The target is a transposase family protein from Cyanobacteriota.

Target sequence: MLNYAQVQNKPRVLQSLTGLSVDEFEQLFVSFERAWGDYLEQHHIQAPRARRYGRGRKPQLQDNWDKLLFILVYFRLYPTQEVQGFLFGIGQPQAHEWVHKLTPILNTALGYEKQLPERSPWRLERFRA

Starting minibinder: MDIEEYKEFKELLMDIVIKKVNLTEKDWKLGEQAIKMFFKDNPEKQEEALKELKEEKEKRKKQ

Predicted structure:
């Protein structure tokens, strides 16, 4: 399945998949993780933590790095949700749910990026076009 | 896309597609759609990747 670990050492592949350099992706990740935390707090969802039980199973899209990759690939390439799910190793209903959930969270993260004084607004223009 | 970027991209895409143990006909079709999407602007590389996918599918039929 497609995940950030596969592409973090392949910057040209990452840029083809997301439109971002590694540095740009990692900078956005800070804001994205904040936005994800805001989402959890707003919906009274406890953040995942290290578990001693069930550790032999890897939950789909539990890593915030993979969540950001997922939604950026979706908006970069606009695959069908069946193809999107196939790439990330989840079914189409789950891909639909993640797209719906992560879209407003990405928008919030992009808003946080606009507020950072040392950063360019170029990232917002990429997603408005 | 230079030759090194192409090799990395193809290797990643094929690993995603063929890593599943029990590929259904739908899985093979979705893999074809992914290849066509990733290589839509490079028909020679697209054709090469689609050929490799078909060869892998036939190889598994013989298993």
């Amino acid at each position: 399945m497609l995940n950030y670990a596969q592409v973090q050492n392949k910057p040209r592949v990452l840029q083809s998949l997301t439109g971002l350099s590694v540095d740009e992706f990692e900078q956005l990740f800070v804001s994205f993780e904040r936005a994800w935390g805001d989402y959890l707090e707003q919906h009274h969802i406890q953040a995942p933590r290290a578990r001693r039980y069930g550790r032999g199973r890897k939950p789909q899209l539990q890593d915030n790095w993979d969540k950001l990759l997922f939604i950026l690939v979706y908006f970069r390439l606009y695959p069908t949700q069946e193809v999107q799910g196939f790439l990330f190793g989840i079914g189409q209903p789950q891909a639909h749910e993640w797209v719906h959930k992560l879209t407003p969270i990405l928008n919030t993260a992009l808003g946080y990026e606009k507020q950072l004084p040392e950063r360019s607004p170029w990232r917002l223009e990429r997603f408005r076009a | 896309m230079d030759i090194e970027e192409y090799k990395e991209f193809k290797e990643l895409l094929m690993d995603i597609v063929i890593k599943k143990v029990n590929l259904t006909e739908k899985d093979w079709k979705l893999g074809e759609q992914a290849i066509k999407m990733f290589f839509k602007d490079n028909p020679e590389k697209q054709e090469e990747a689609l050929k490799e996918l078909k060869e892998e599918k036939e190889k598994r039929k013989k298993q």

All structures and binding changes described here were predicted by computer, not measured at the bench.

## Mutant 1: D27F and A34D

D27F with A34D was predicted to weaken binding greatly. In the binder's second helix, Asp27 had rested against target Phe86, and Ala34 had grazed target Val83 and Leu87. The mutant could not be placed reliably. A charge beside those hydrophobic residues was probably costly, though either substitution could have been responsible.

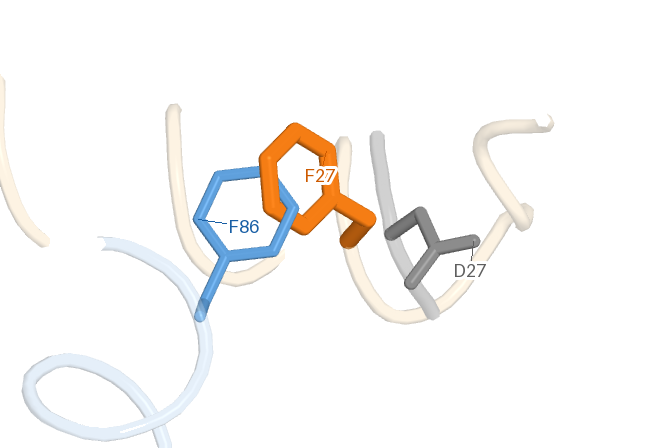
D27F laid onto the earlier pose near target Phe86, with the old side chain gray, the new one orange and target residues blue. Each close-up shows one of several predicted models, with close polar atoms joined by dashes; some don't hold up in repeat predictions, and the text doesn't count them.

## Mutant 2: L12P and V17I

Combining L12P and V17I gave a poorer predicted binder. In the binder's first helix, Leu12 had contacted target Leu2 and Gln6, and Val17 target Phe86. No dependable pose emerged. Proline disrupts helical hydrogen bonding, making it the likelier suspect.

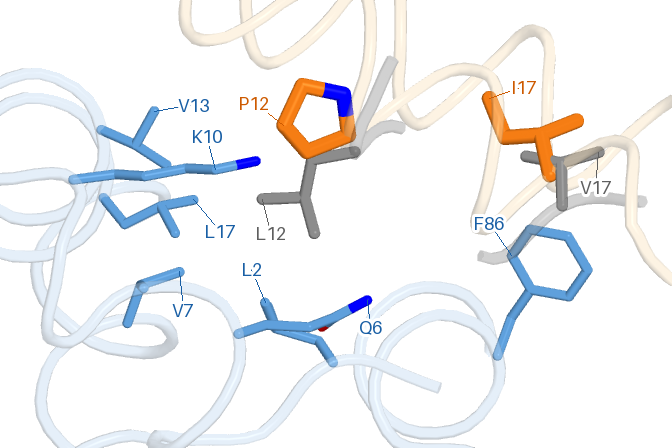
L12P and V17I, with target residues including Leu2, Gln6 and Phe86.

## Mutant 3: E5L and K19S

E5L and K19S together were predicted to be highly advantageous, and this mutant replaced the start as the running best. In the first helix, Glu5 had touched target Arg12 and hydrogen-bonded to target Ser16. Leu5 gave up that bond but lay against both Arg12 and target Val13, plausibly a better match for their nonpolar carbons.

Lys19 had lacked a steady partner, while Ser19 just reached target Met1. Binder Glu8 and Ile16 also gained contacts with target Val13 and Met1, respectively. Neither substitution could be credited alone.

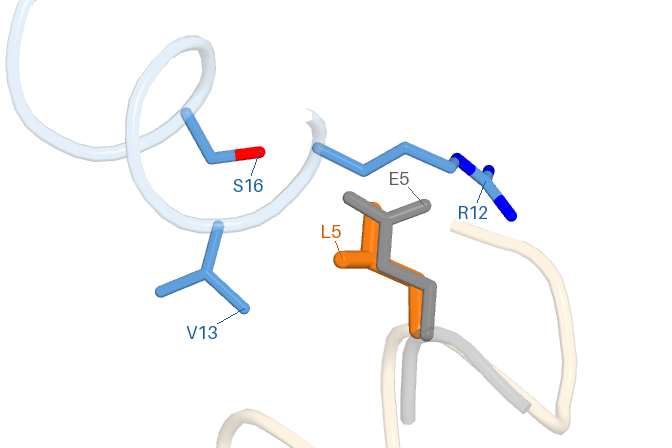
E5L beside target Arg12, Val13 and Ser16.

## Mutant 4: V17R and D27S

V17R plus D27S was predicted to be severely damaging. Both original residues had leaned on target Phe86, one from each helix, and the mutant's placement was uncertain. Adding a long, charged side chain while shortening the other may have spoiled the fit around that ring.

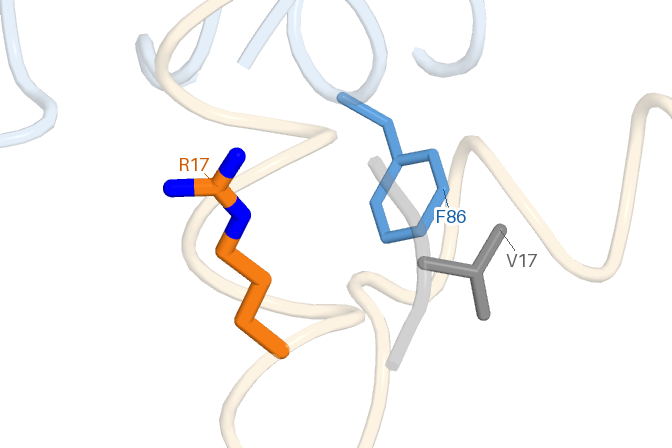
V17R laid onto the earlier pose beside target Phe86.

## Mutant 5: D2H and A34I

With D2H and A34I, the mutant was a much poorer predicted binder. In the binder's opening loop, His2 still touched target Arg12 but lacked the salt bridge of Asp2, although binder Glu4 formed one instead. Ile34 pressed against target Val83, Phe86 and Leu87, while binder Glu8 lost target Val13. The extra bulk may have crowded a spot that suited alanine.

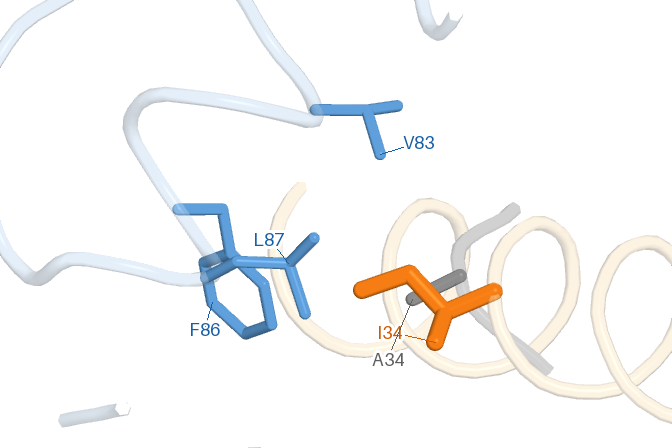
A34I among target Val83, Phe86 and Leu87.

## Mutant 6: Y6F

Y6F was predicted to be tolerated, leaving the running best unchanged. Neither ring at this first-helix position made steady contact with the target, so the hydroxyl apparently mattered little.

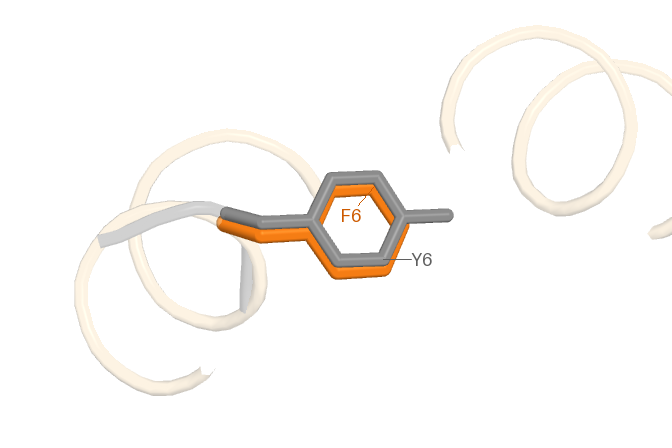
Y6F, with no target residue near enough to draw.

## Mutant 7: L5D and V17K

The pair L5D and V17K was predicted to weaken binding sharply. Leu5 had covered target Arg12 and Val13, and Val17 had met target Phe86. Both hydrophobic side chains became charged, which may explain why no convincing complex was found.

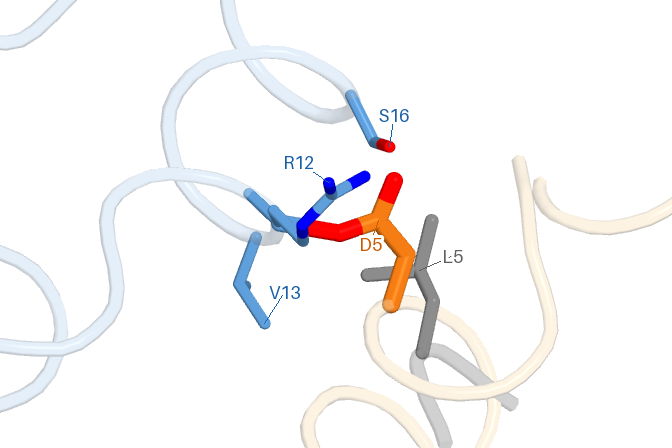
L5D near target Arg12, Val13 and Ser16.

## Mutant 8: D27V

D27V alone was predicted to be very damaging. Asp27 had sat against target Phe86, whereas the valine mutant had no trustworthy pose. A hydrophobic residue might seem a natural partner for that ring, but aspartate's shape or charge apparently mattered in a way the contacts did not explain.

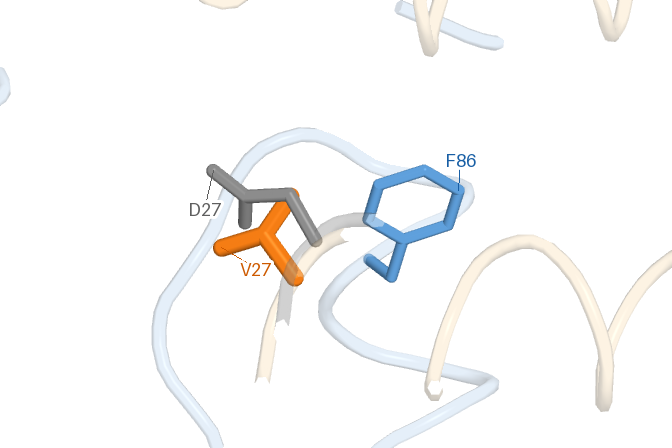
D27V next to target Phe86.

## Mutant 9: K26M and A34E

K26M with A34E made a far poorer predicted binder. Lys26, in the second helix, had formed a salt bridge with target Glu82, which methionine cannot do. Glu34 brought size and charge to a position facing target Val83 and Leu87. Either could explain why the mutant found no reliable placement.

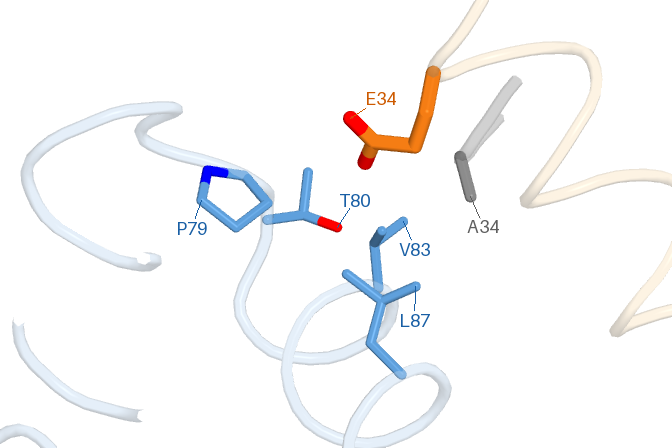
A34E laid onto the earlier pose near target Pro79, Thr80, Val83 and Leu87.

## Mutant 10: K20Y

K20Y was predicted to strengthen binding and joined the running best. Lys20, in the loop between the binder's helices, had made no lasting target contact. Tyr20 lay against target Phe86 and Gly89 and hydrogen-bonded to their backbones, suggesting that a ring with a polar tip suited this site. Binder Ser19 also gained a hydrogen bond to the backbone of target Met1, while binder Val17 lost contact with Phe86.

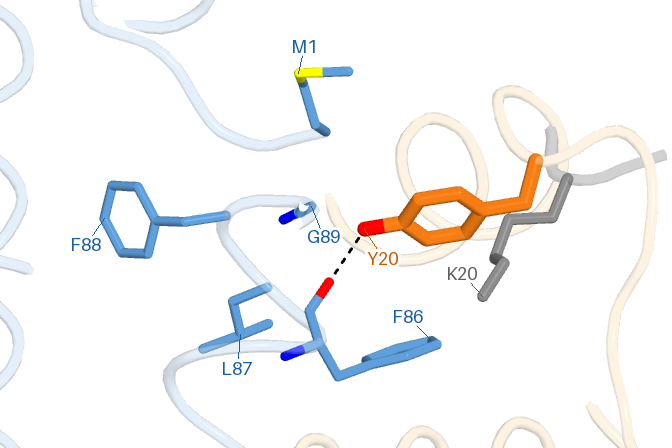
K20Y with target Met1, Phe86, Leu87, Phe88 and Gly89.

## Mutant 11: L13T and D27S

L13T and D27S were predicted to be strongly damaging together. Leu13, in the first helix, had brushed target Leu87, but Thr13 had no steady partner. Ser27 only skimmed target Phe86, where Asp27 had rested. The binder shifted, losing the hydrogen bonds from its Ser19 to target Met1 and its Tyr20 to target Gly89. The smaller side chains may have supported the pose less well.

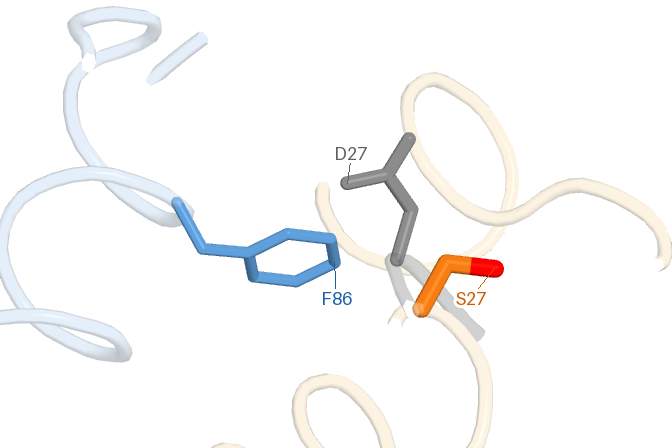
D27S beside target Phe86.

## Mutant 12: M37K

M37K was predicted to weaken binding substantially. Met37, in the second helix, had nestled against target Leu77 and Pro79. Lys37 held no steady contact, and the binder moved. Although similar in length, lysine ends in a charge that this hydrophobic patch probably could not accommodate.

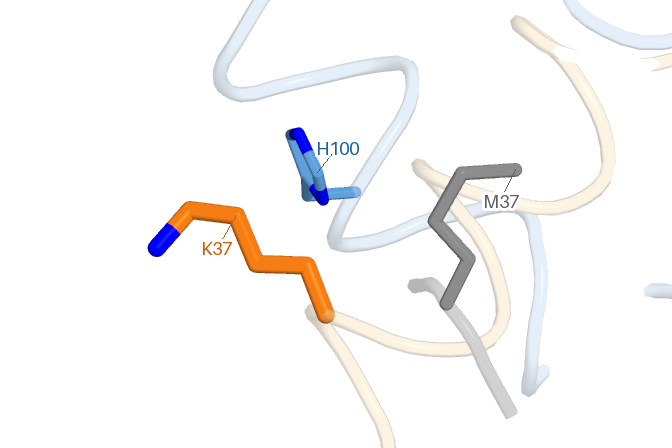
M37K near target His100, with the old binder laid onto the new pose.

## Mutant 13: L5E and Y20H

L5E with Y20H was a far poorer predicted binder than the running best. Glu5 formed a salt bridge with target Arg12 and regained its hydrogen bond to target Ser16, but lacked leucine's contact with target Val13. His20 touched target Met1 and Phe86 without tyrosine's backbone hydrogen bonds. Binder Val17 regained Phe86, while binder Ile16 lost Met1. The new polar contacts evidently did not offset the losses.

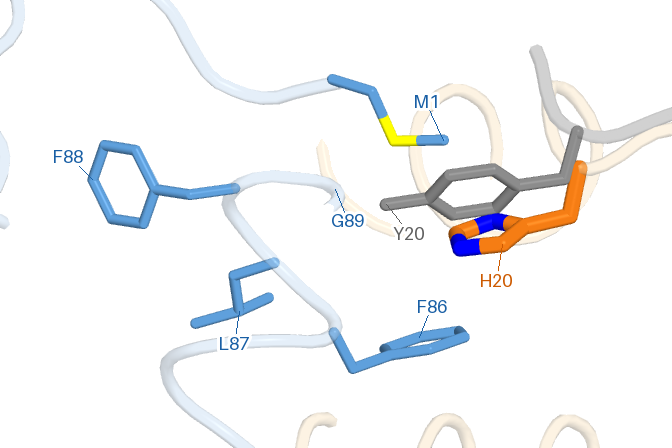
Y20H with target Met1, Phe86, Leu87, Phe88 and Gly89.

## Mutant 14: L30N and A34V

L30N plus A34V was predicted to be damaging. In the second helix, Leu30 had spanned target Glu82, Val83 and Phe86, whereas Asn30 kept only Phe86. Val34 pressed on target Phe86 and Leu87, and binder Phe38 lost Leu87, perhaps through crowding. Added contacts from binder Tyr20 and Lys26 did not compensate.

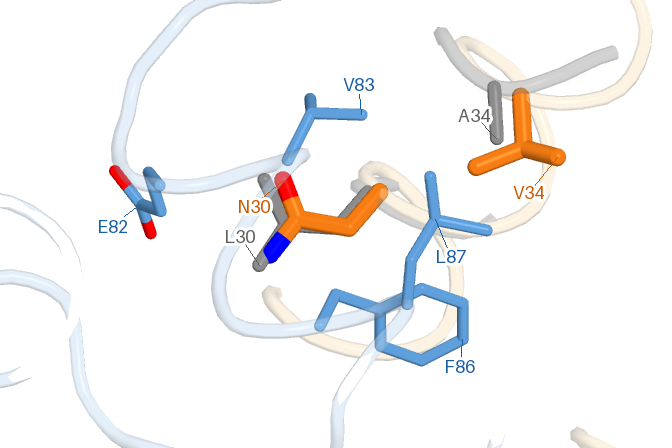
L30N and A34V with target Glu82, Val83, Phe86 and Leu87.

## Mutant 15: S19E and M37Q

The combination of S19E and M37Q was predicted to weaken binding greatly. Ser19 had hydrogen-bonded to the backbone of target Met1, and Met37 had covered target Leu77 and Pro79. The mutant's pose was unresolved. Polar glutamine may have suited that patch as poorly as lysine had, though Glu19 could also have contributed.

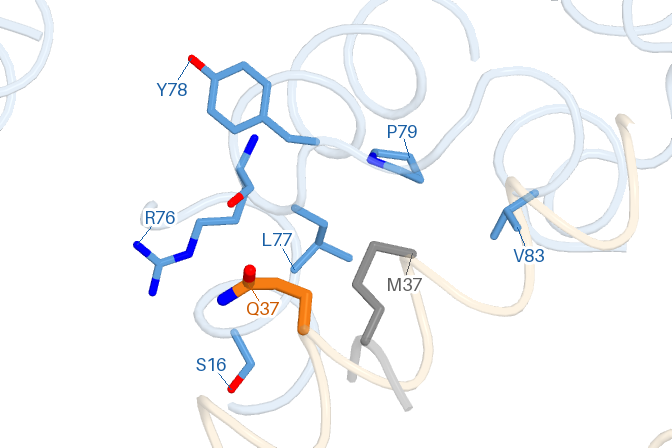
M37Q laid onto the earlier pose, with target residues including Leu77, Pro79 and Val83.

## Mutant 16: D15S and L30N

D15S with L30N produced a better predicted binder, which became the running best. In the first helix, Ser15 only grazed target Gln6, as Asp15 had. This time Asn30 kept leucine's contacts with target Glu82, Val83 and Phe86. Binder Ile16 gained Phe86, while binder Tyr20 lost target Gly89 and binder Gln33 lost Val83.

These contacts did not clearly explain the gain. The contrast with mutant 14 suggested that Val34 had hurt, that Ser15 helped, or both.

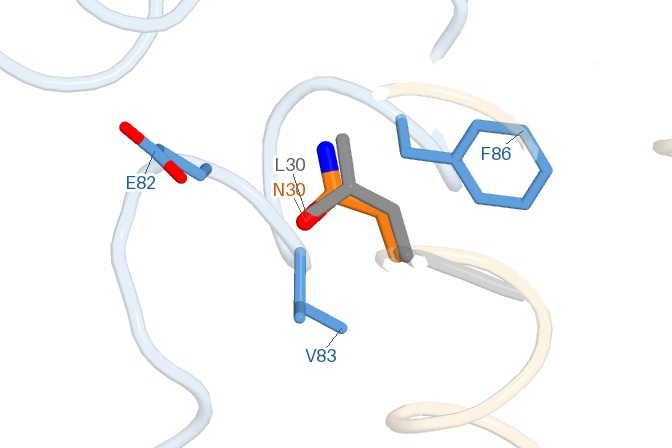
L30N against target Glu82, Val83 and Phe86.

## Mutant 17: F9L and A34V

F9L and A34V were together predicted to weaken binding. Phe9, in the first helix, had reached target Val13, Ser16 and Leu17, but the smaller Leu9 missed Leu17. Val34 again met target Phe86 and Leu87, both of which binder Ile16 lost. Target Val83 lost binder Asn30 and regained binder Gln33. Shorter reach, crowding or both could have been responsible.

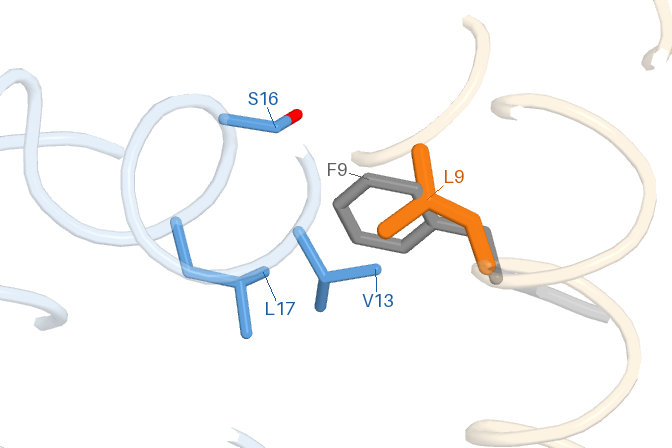
F9L beside target Val13, Ser16 and Leu17.

## The final design and what the target favors

Mutant 16 was the best overall, carrying E5L, D15S, K19S, K20Y and L30N. It was a far better predicted binder than the start, with a confidently modelled interface.

Final sequence: MDIELYKEFKELLMSIVISYVNLTEKDWKNGEQAIKMFFKDNPEKQEEALKELKEEKEKRKKQ

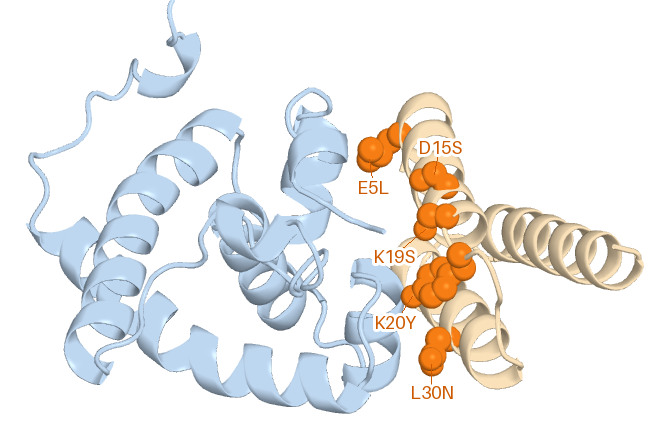
The final complex, with the target pale blue, the binder pale orange and side chains that differ from the start as orange spheres.

The predictions favored a largely hydrophobic interface. On the binder's first helix, Leu5 and Phe9 covered the target stretch from Arg12 to Leu17, while Leu12 and Ile16 met the target's N-terminus, with Ile16 also reaching Phe86 and Leu87. On the second helix, Met37 and Phe38 covered target Leu77 and its surroundings.

Polar groups were favored in specific places. Binder Asp2 and Lys26 formed salt bridges with target Arg12 and Glu82, and binder Ser19 and Tyr20 hydrogen-bonded to the target backbone. Target Phe86 was a hub, also meeting the ring of binder Tyr20 and the compact, polar Asp27 and Asn30.

The clearest single-substitution lessons were to use tyrosine at binder position 20, keep aspartate over valine at 27 and avoid lysine at 37. From paired substitutions, the predictions more tentatively argued against charges at 5 and 17, proline at 12 and anything larger than alanine at 34.